The site on this SprT-like domain-containing protein from Candidatus Curtissbacteria poses a mixed chemical problem. A helix bearing acidic, basic and aliphatic side chains adjoins a loop and strand in which charges lie among nonpolar residues, so a binder meets both kinds of surface within a small area. All structures and binding effects described here were computed, and none was measured.

Target sequence: MRSDQWLEDKLDFLLRKYFANVKIKEPIEIKWGRNAKYRFGSIKLLKPRGLKFITKRSKPQKSIVTITSMFKDEKIPVAVVEYTIAHELCHYSHGFSSSNKRLFRHPHHGGVINQELTQRGAEELIAPFKTWLKSYRAKIRERRIKF

Starting nanobody sequence: QVQLQESGGGLVQAGGSLRLSCAASGGTRRLSIMAWFRQAPGKAREFAAGIRIRSGATDYEDSVKGRFTISRDNAKNTMYLQMNSLKPEDTAVYYCAAGQSYNVNAPFEEDDFFYWGKGTQVTVSS

Co-folded model of the target and the binder:
Amino acid sequence: MRSDQWLEDKLDFLLRKYFANVKIKEPIEIKWGRNAKYRFGSIKLLKPRGLKFITKRSKPQKSIVTITSMFKDEKIPVAVVEYTIAHELCHYSHGFSSSNKRLFRHPHHGGVINQELTQRGAEELIAPFKTWLKSYRAKIRERRIKF
Amino acid sequence: QVQLQESGGGLVQAGGSLRLSCAASGGTRRLSIMAWFRQAPGKAREFAAGIRIRSGATDYEDSVKGRFTISRDNAKNTMYLQMNSLKPEDTAVYYCAAGQSYNVNAPFEEDDFFYWGKGTQVTVSS
Repeated sequence: MRSDQWLEDKLDFLLRKYFANVKIKEPIEIKWGRNAKYRFGSIKLLKPRGLKFITKRSKPQKSIVTITSMFKDEKIPVAVVEYTIAHELCHYSHGFSSSNKRLFRHPHHGGVINQELTQRGAEELIAPFKTWLKSYRAKIRERRIKF
Repeated sequence: QVQLQESGGGLVQAGGSLRLSCAASGGTRRLSIMAWFRQAPGKAREFAAGIRIRSGATDYEDSVKGRFTISRDNAKNTMYLQMNSLKPEDTAVYYCAAGQSYNVNAPFEEDDFFYWGKGTQVTVSS
């Protein structure tokens, strides 16, 4: 089973390799989420409540990437996990769930993320993810057919 | 939450030395850069020295280069600033700072740092 540390190391690796030029305006954290079967990743900008927002001792907000705990299973290809994290980092760079300038009115539609990944040199993650996803969708439909 | 605690400041005569420490606690695994900034009376806060946690690469403001040495003990999550050959112009409040930046070709900028200590006073007398 992939650890919390393994997941954090993947975030650092992807930031260094593909997102080095992205300004990080608040801490980015990553964690395992629930065993979600359809939504594999998300990113959320957490804002502090109450008096913590007005203090200057620490940054009051952070961005949290959440990855489905289904991906803790080492049978899931590493490129699938990396693609999922990189997808969320594209949202971060576009100003969604971050303090960066918003580049689009809405989150990606029609392949904008894969264009971004290609521009960053991360296109090598796209095909493995698509191949795995096709196989995964077939498996999910097969289980629903019994009985 | 990350918390930074400076120590080691004080009064020292010109030509003397001090060693500042900054202990980091609370979720420090996400930090990629640490630095010392300083603010002299009536002046803006300025970068003094910085370190990239993973590589150990360092950078210094020109006026402290060769006199100050930044280092880090990864096991203790503690950063140090060894200040030698101190001058009255080094008198300032010294702030420990930590943040994230992965652009190794860019200089450290103040807005790369999310967490700040309360500061420690260094006073260098003639």

Residues were numbered sequentially along each chain, without an antibody numbering scheme. Each design was made from the best one so far, termed the reference, and compared with it.

The binder was first modified through S101->N and E109->N in CDR3, and its predicted affinity rose. Position 101 made no steady contact before or after, while N109 gave up a salt bridge to target K23. Elsewhere, binder R30 gained packing and a salt bridge with target E29. Neither substitution could be credited alone, and both were carried forward.

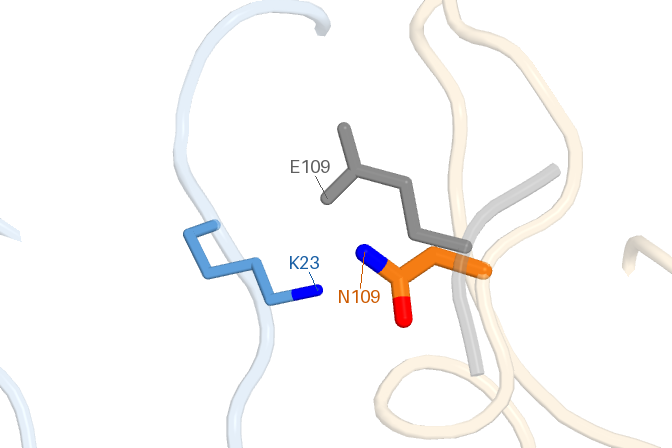
E109->N is shown near target K23, with the old side chain in gray, the new one in orange and target residues in blue. Here and below, any dashes link polar atoms that lie close in one sampled model; the text follows the consensus of the predictions, so the two can differ.

Predicted binding after F114->N in CDR3 was greatly reduced. The phenyl ring had lain against the target loop at I24, K25, E26 and P27, and the variant could not be placed with confidence. A small amide presumably could not replace that broad nonpolar contact.

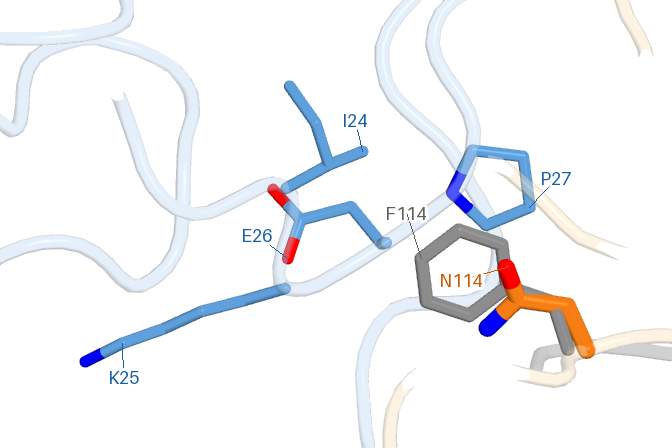
F114->N is shown with target I24, K25, E26 and P27.

For the design with Y102->Q and Y115->W, both in CDR3, binding was expected to be much weaker than the reference's. Q102 kept tyrosine's packing on target L15, R16 and A20 and added a hydrogen bond to D12, while W115 still rested on P27. Binder R54 lost its salt bridge to target D12, but the contacts did not reveal which substitution was responsible.

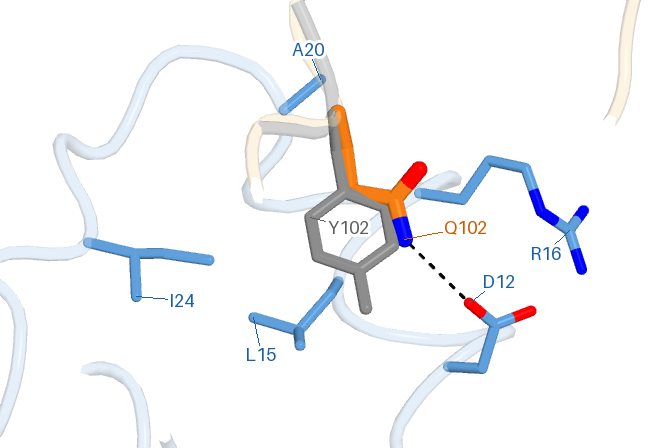
Y102->Q is shown with target D12, L15, R16, A20 and I24.

With N105->D in CDR3, the modelled association seemed to hold. Neither side chain touched the target steadily, so the added charge apparently had little to act on. The reference was retained.

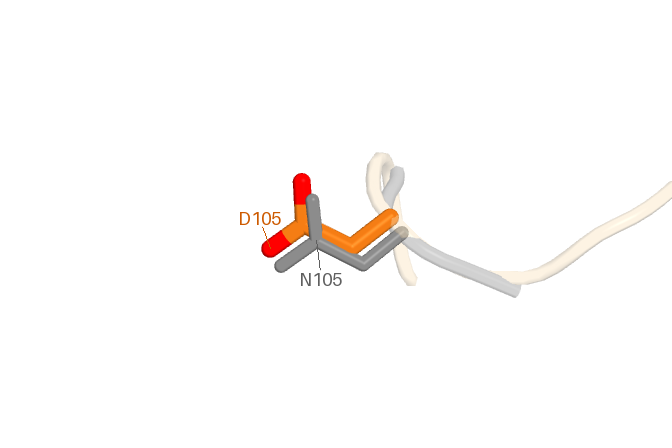
N105->D is shown, with no target residue near enough to draw.

Once A57->S was in CDR2, predicted affinity was essentially unchanged. Like the alanine, the serine had no stable partner on the target, and it was not adopted.

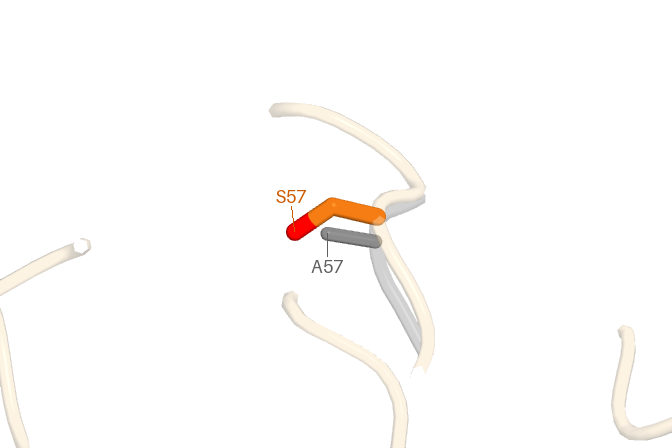
A57->S is shown without target residues, none being close enough.

Through Y102->L alone, the binder's computed affinity fell. Leucine reached target L15 and A20 but no longer R16. The pose shifted, and binder R30 exchanged its salt bridge with target E29 for one with E8. A shorter, branched side chain probably covered this part of the helix less well than the flat ring.

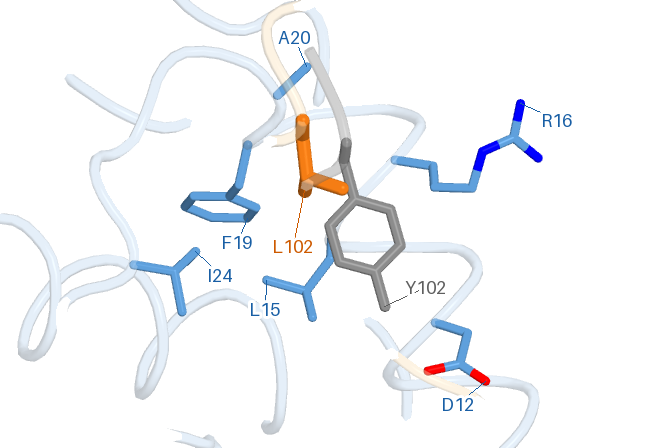
Y102->L is shown with target D12, L15, R16, F19, A20 and I24.

Modelled binding after Y102->K and Y115->Q was sharply reduced. No reliable arrangement of the complex emerged. The design removed rings from both the target helix and P27, and may have brought a positive charge near target R16, but these effects could not be separated.

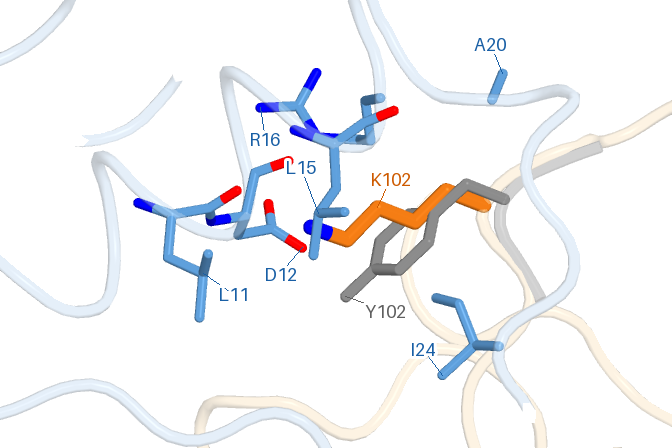
Y102->K is shown laid onto the earlier design's pose, with target L11, D12, L15, R16, A20 and I24.

For the R54->Q design, altered in CDR2, binding was predicted to be weaker than the reference's. Arginine had formed a salt bridge with target D12 while packing against the like-charged R16. Glutamine kept only the packing, and binder Y102 gained a hydrogen bond to D12. Losing the bridge may have mattered in this background.

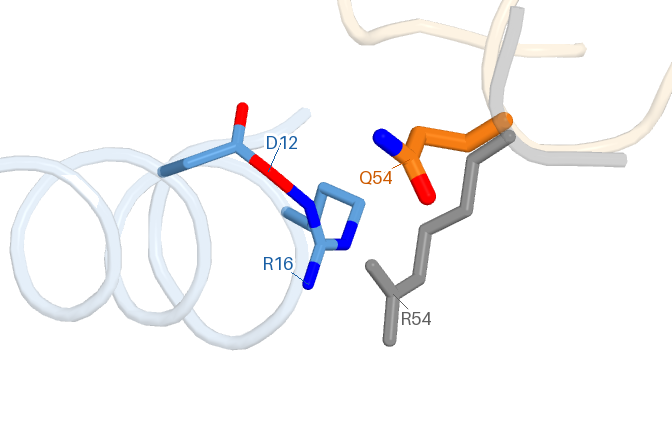
R54->Q is shown with target D12 and R16.

With R30->I in CDR1, the computed association seemed to improve. Isoleucine gave up the salt bridge to target E29 but packed against both E29 and E8, and binder R29 also settled against E8. A compact nonpolar group may have fitted the glutamates' carbon stems better than a flexible arginine. This design became the reference.

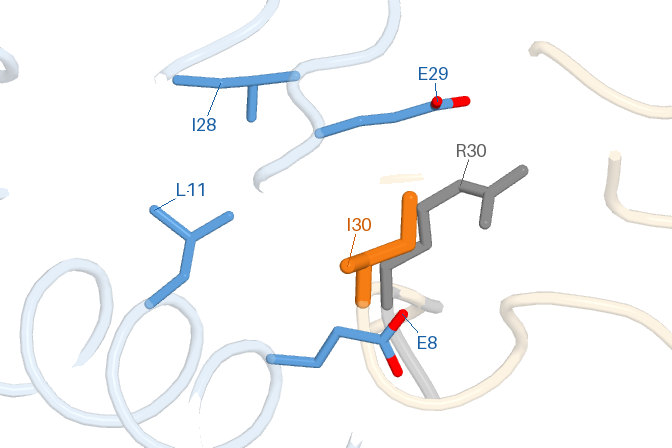
R30->I is shown with target E8, L11, I28 and E29.

Once N109->E had restored the original CDR3 glutamate, predicted affinity was about the same. The earlier salt bridge to target K23 did not return, suggesting that charge here mattered little. N109 was kept.

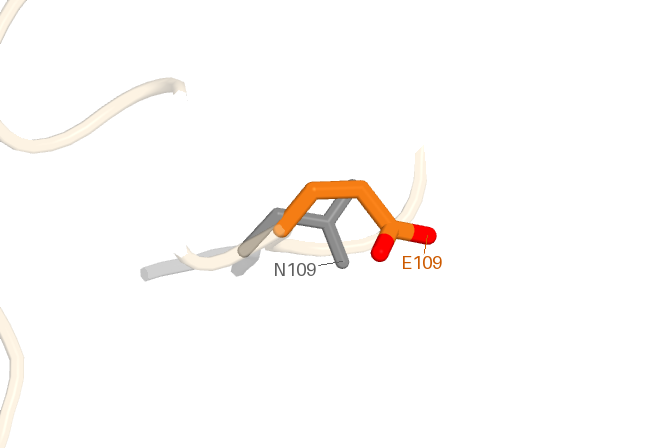
N109->E is shown, with no target residue within drawing range.

The binder was next modified through R54->S, and its predicted affinity held steady. Serine lost the bridge to target D12 and only grazed R16. The bridge was therefore apparently dispensable with binder I30 present, perhaps because its loss was offset by relief of repulsion from R16. The contacts did not explain why glutamine had fared worse. R54 stayed.

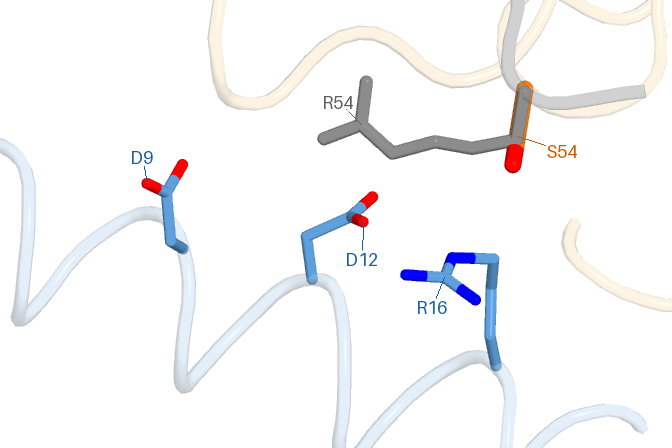
R54->S is shown with target D9, D12 and R16.

Computed binding after Y115->I was reduced. Tyrosine had packed on target P27 and hydrogen-bonded to E29, whereas isoleucine held neither contact. Aromatic faces stack well on proline, and hydrophobicity alone seemed insufficient.

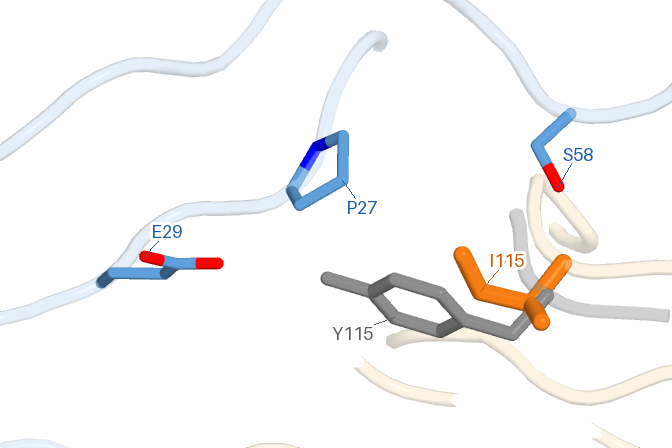
Y115->I is shown with target P27, E29 and S58.

For the design combining I30->R and R54->S, much weaker binding than the reference's was expected. R30 packed on target E8 but not E29, binder R29 left E8, and S54 had no steady contact. Since R54->S alone had been tolerated, losing the isoleucine probably contributed, although the substitutions may have compounded each other.

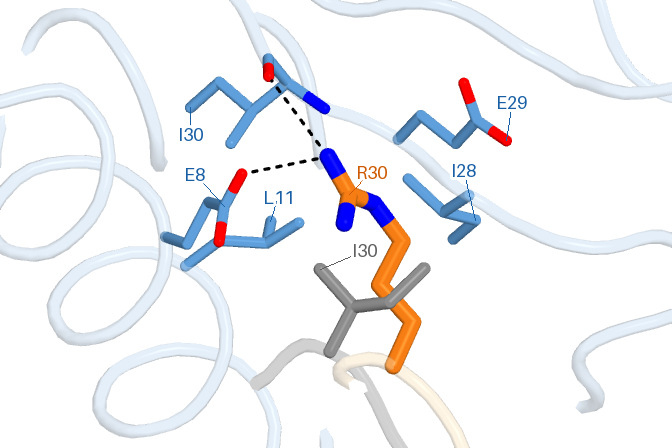
I30->R is shown with target E8, L11, I28, E29 and I30.

With Q100->Y in CDR3, the modelled association seemed to improve. Glutamine had packed on target I24 and hydrogen-bonded to the backbone of I28. Tyrosine lost that bond but spanned I24 and P27, plausibly covering more nonpolar surface. The pose shifted: binder R29 left target Q5, E8 and D9 and bonded to the I28 backbone, while binder I30 packed on D9 and D12. This design became the reference.

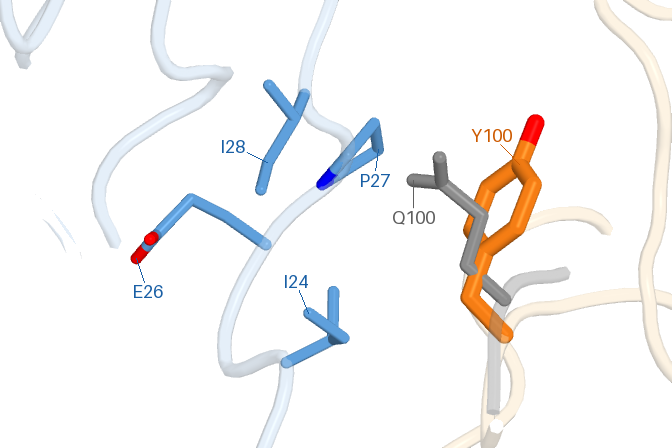
Q100->Y is shown with target I24, E26, P27 and I28.

Once I53->V in CDR2 and Y102->F were in the sequence, predicted affinity was far lower. Position 53 made no steady contact in either form. F102 kept its helix packing and reached target I24, but lacked the hydroxyl that had bonded to D12, and binder R29 lost its bond to the target backbone. The missing hydroxyl was a plausible cause, though an indirect effect of V53 could not be excluded.

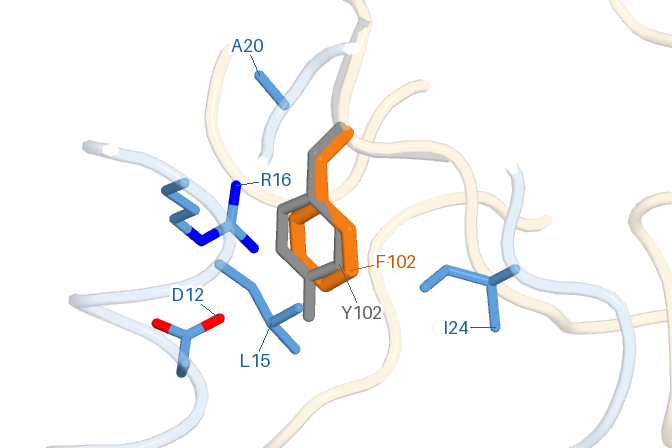
Y102->F is shown with target D12, L15, R16, A20 and I24.

Through F114->Y, the binder's computed affinity fell steeply. The phenylalanine's fit against target I24 through P27 gave way to an uncertain pose. As only a hydroxyl had been added, the loop may have offered it neither room nor a partner.

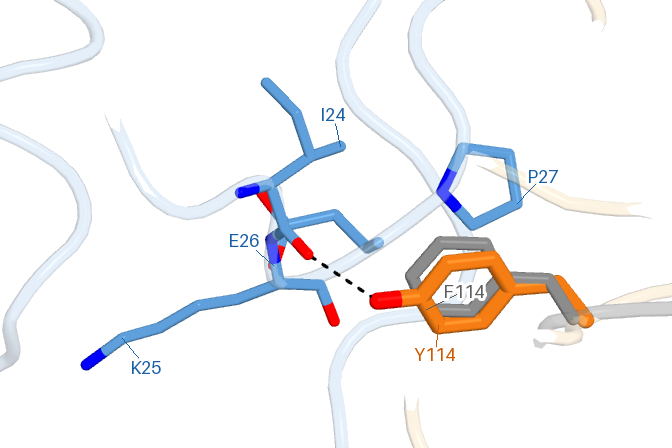
F114->Y is shown with target I24, K25, E26 and P27.

Predicted binding after R29->K in CDR1 and Y115->L was greatly reduced. Arginine had packed on target L11 and bonded to the I28 backbone, whereas lysine, with the same charge but shorter reach, merely brushed Q5. L115 scarcely met P27, and the pose shifted. Either loss could have contributed.

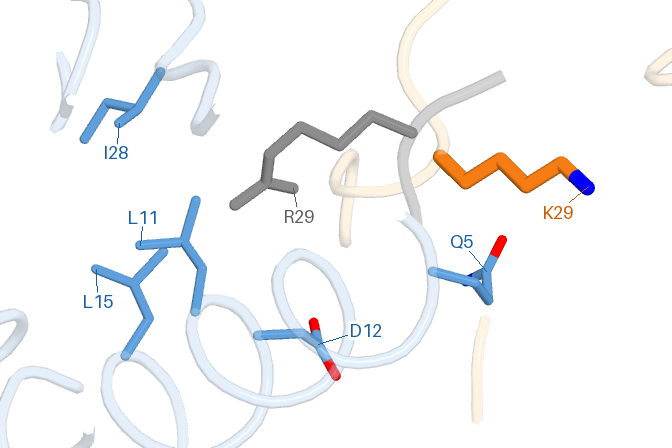
R29->K is shown with target Q5, L11, D12, L15 and I28.

For the Y115->T design, binding was expected to be much weaker than the reference's. Threonine did not maintain the contact with target P27, which suggested that a hydroxyl without the ring was insufficient.

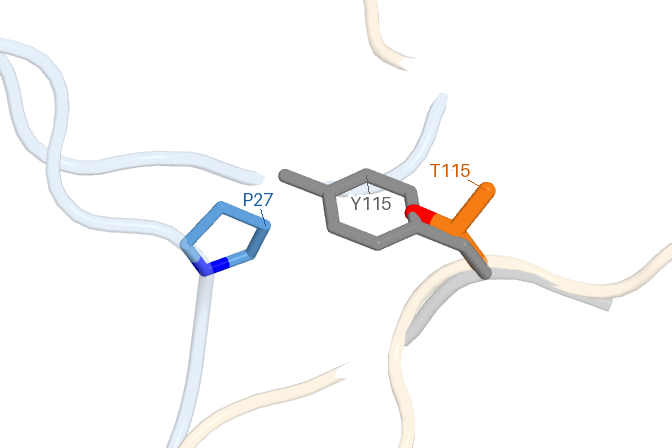
Y115->T is shown with target P27.

The best design overall carried R30->I, Q100->Y, S101->N and E109->N. It had a confidently modelled interface and was predicted to bind far better than the starting nanobody.

Final sequence: QVQLQESGGGLVQAGGSLRLSCAASGGTRILSIMAWFRQAPGKAREFAAGIRIRSGATDYEDSVKGRFTISRDNAKNTMYLQMNSLKPEDTAVYYCAAGYNYNVNAPFNEDDFFYWGKGTQVTVSS

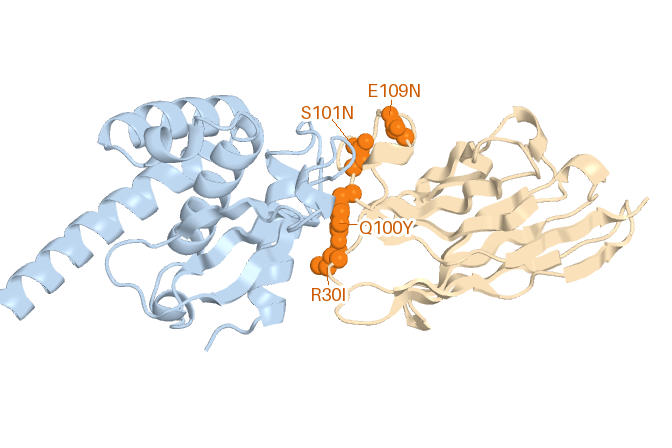
The final complex is shown with the target in pale blue, the binder in pale orange and side chains that differ from the start as orange spheres.

For this target, the predictions favored aromatic CDR3 side chains over the nonpolar parts of the site: Y100 on target I24 and P27, F114 along I24 through P27, Y115 on P27, and Y102 across L15, R16 and A20 with its hydroxyl at D12. In CDR1 they favored a compact nonpolar I30 against the helix and retention of R29, which reached the target I28 backbone, although R29 was never replaced alone. Binder D112 paired with target K23, and the N103 backbone bonded to that of A20, but neither position was varied.

Salt bridges were a less dependable guide, since those from binder positions 30, 54 and 109 could each be lost without a predicted penalty in some background. Positions 57, 105 and 109 tolerated the small changes tried. The predictions argued against polar groups at binder position 114, even an added hydroxyl, against aliphatic or small side chains at 115, and against leucine at 102, where no design lacking tyrosine matched its reference.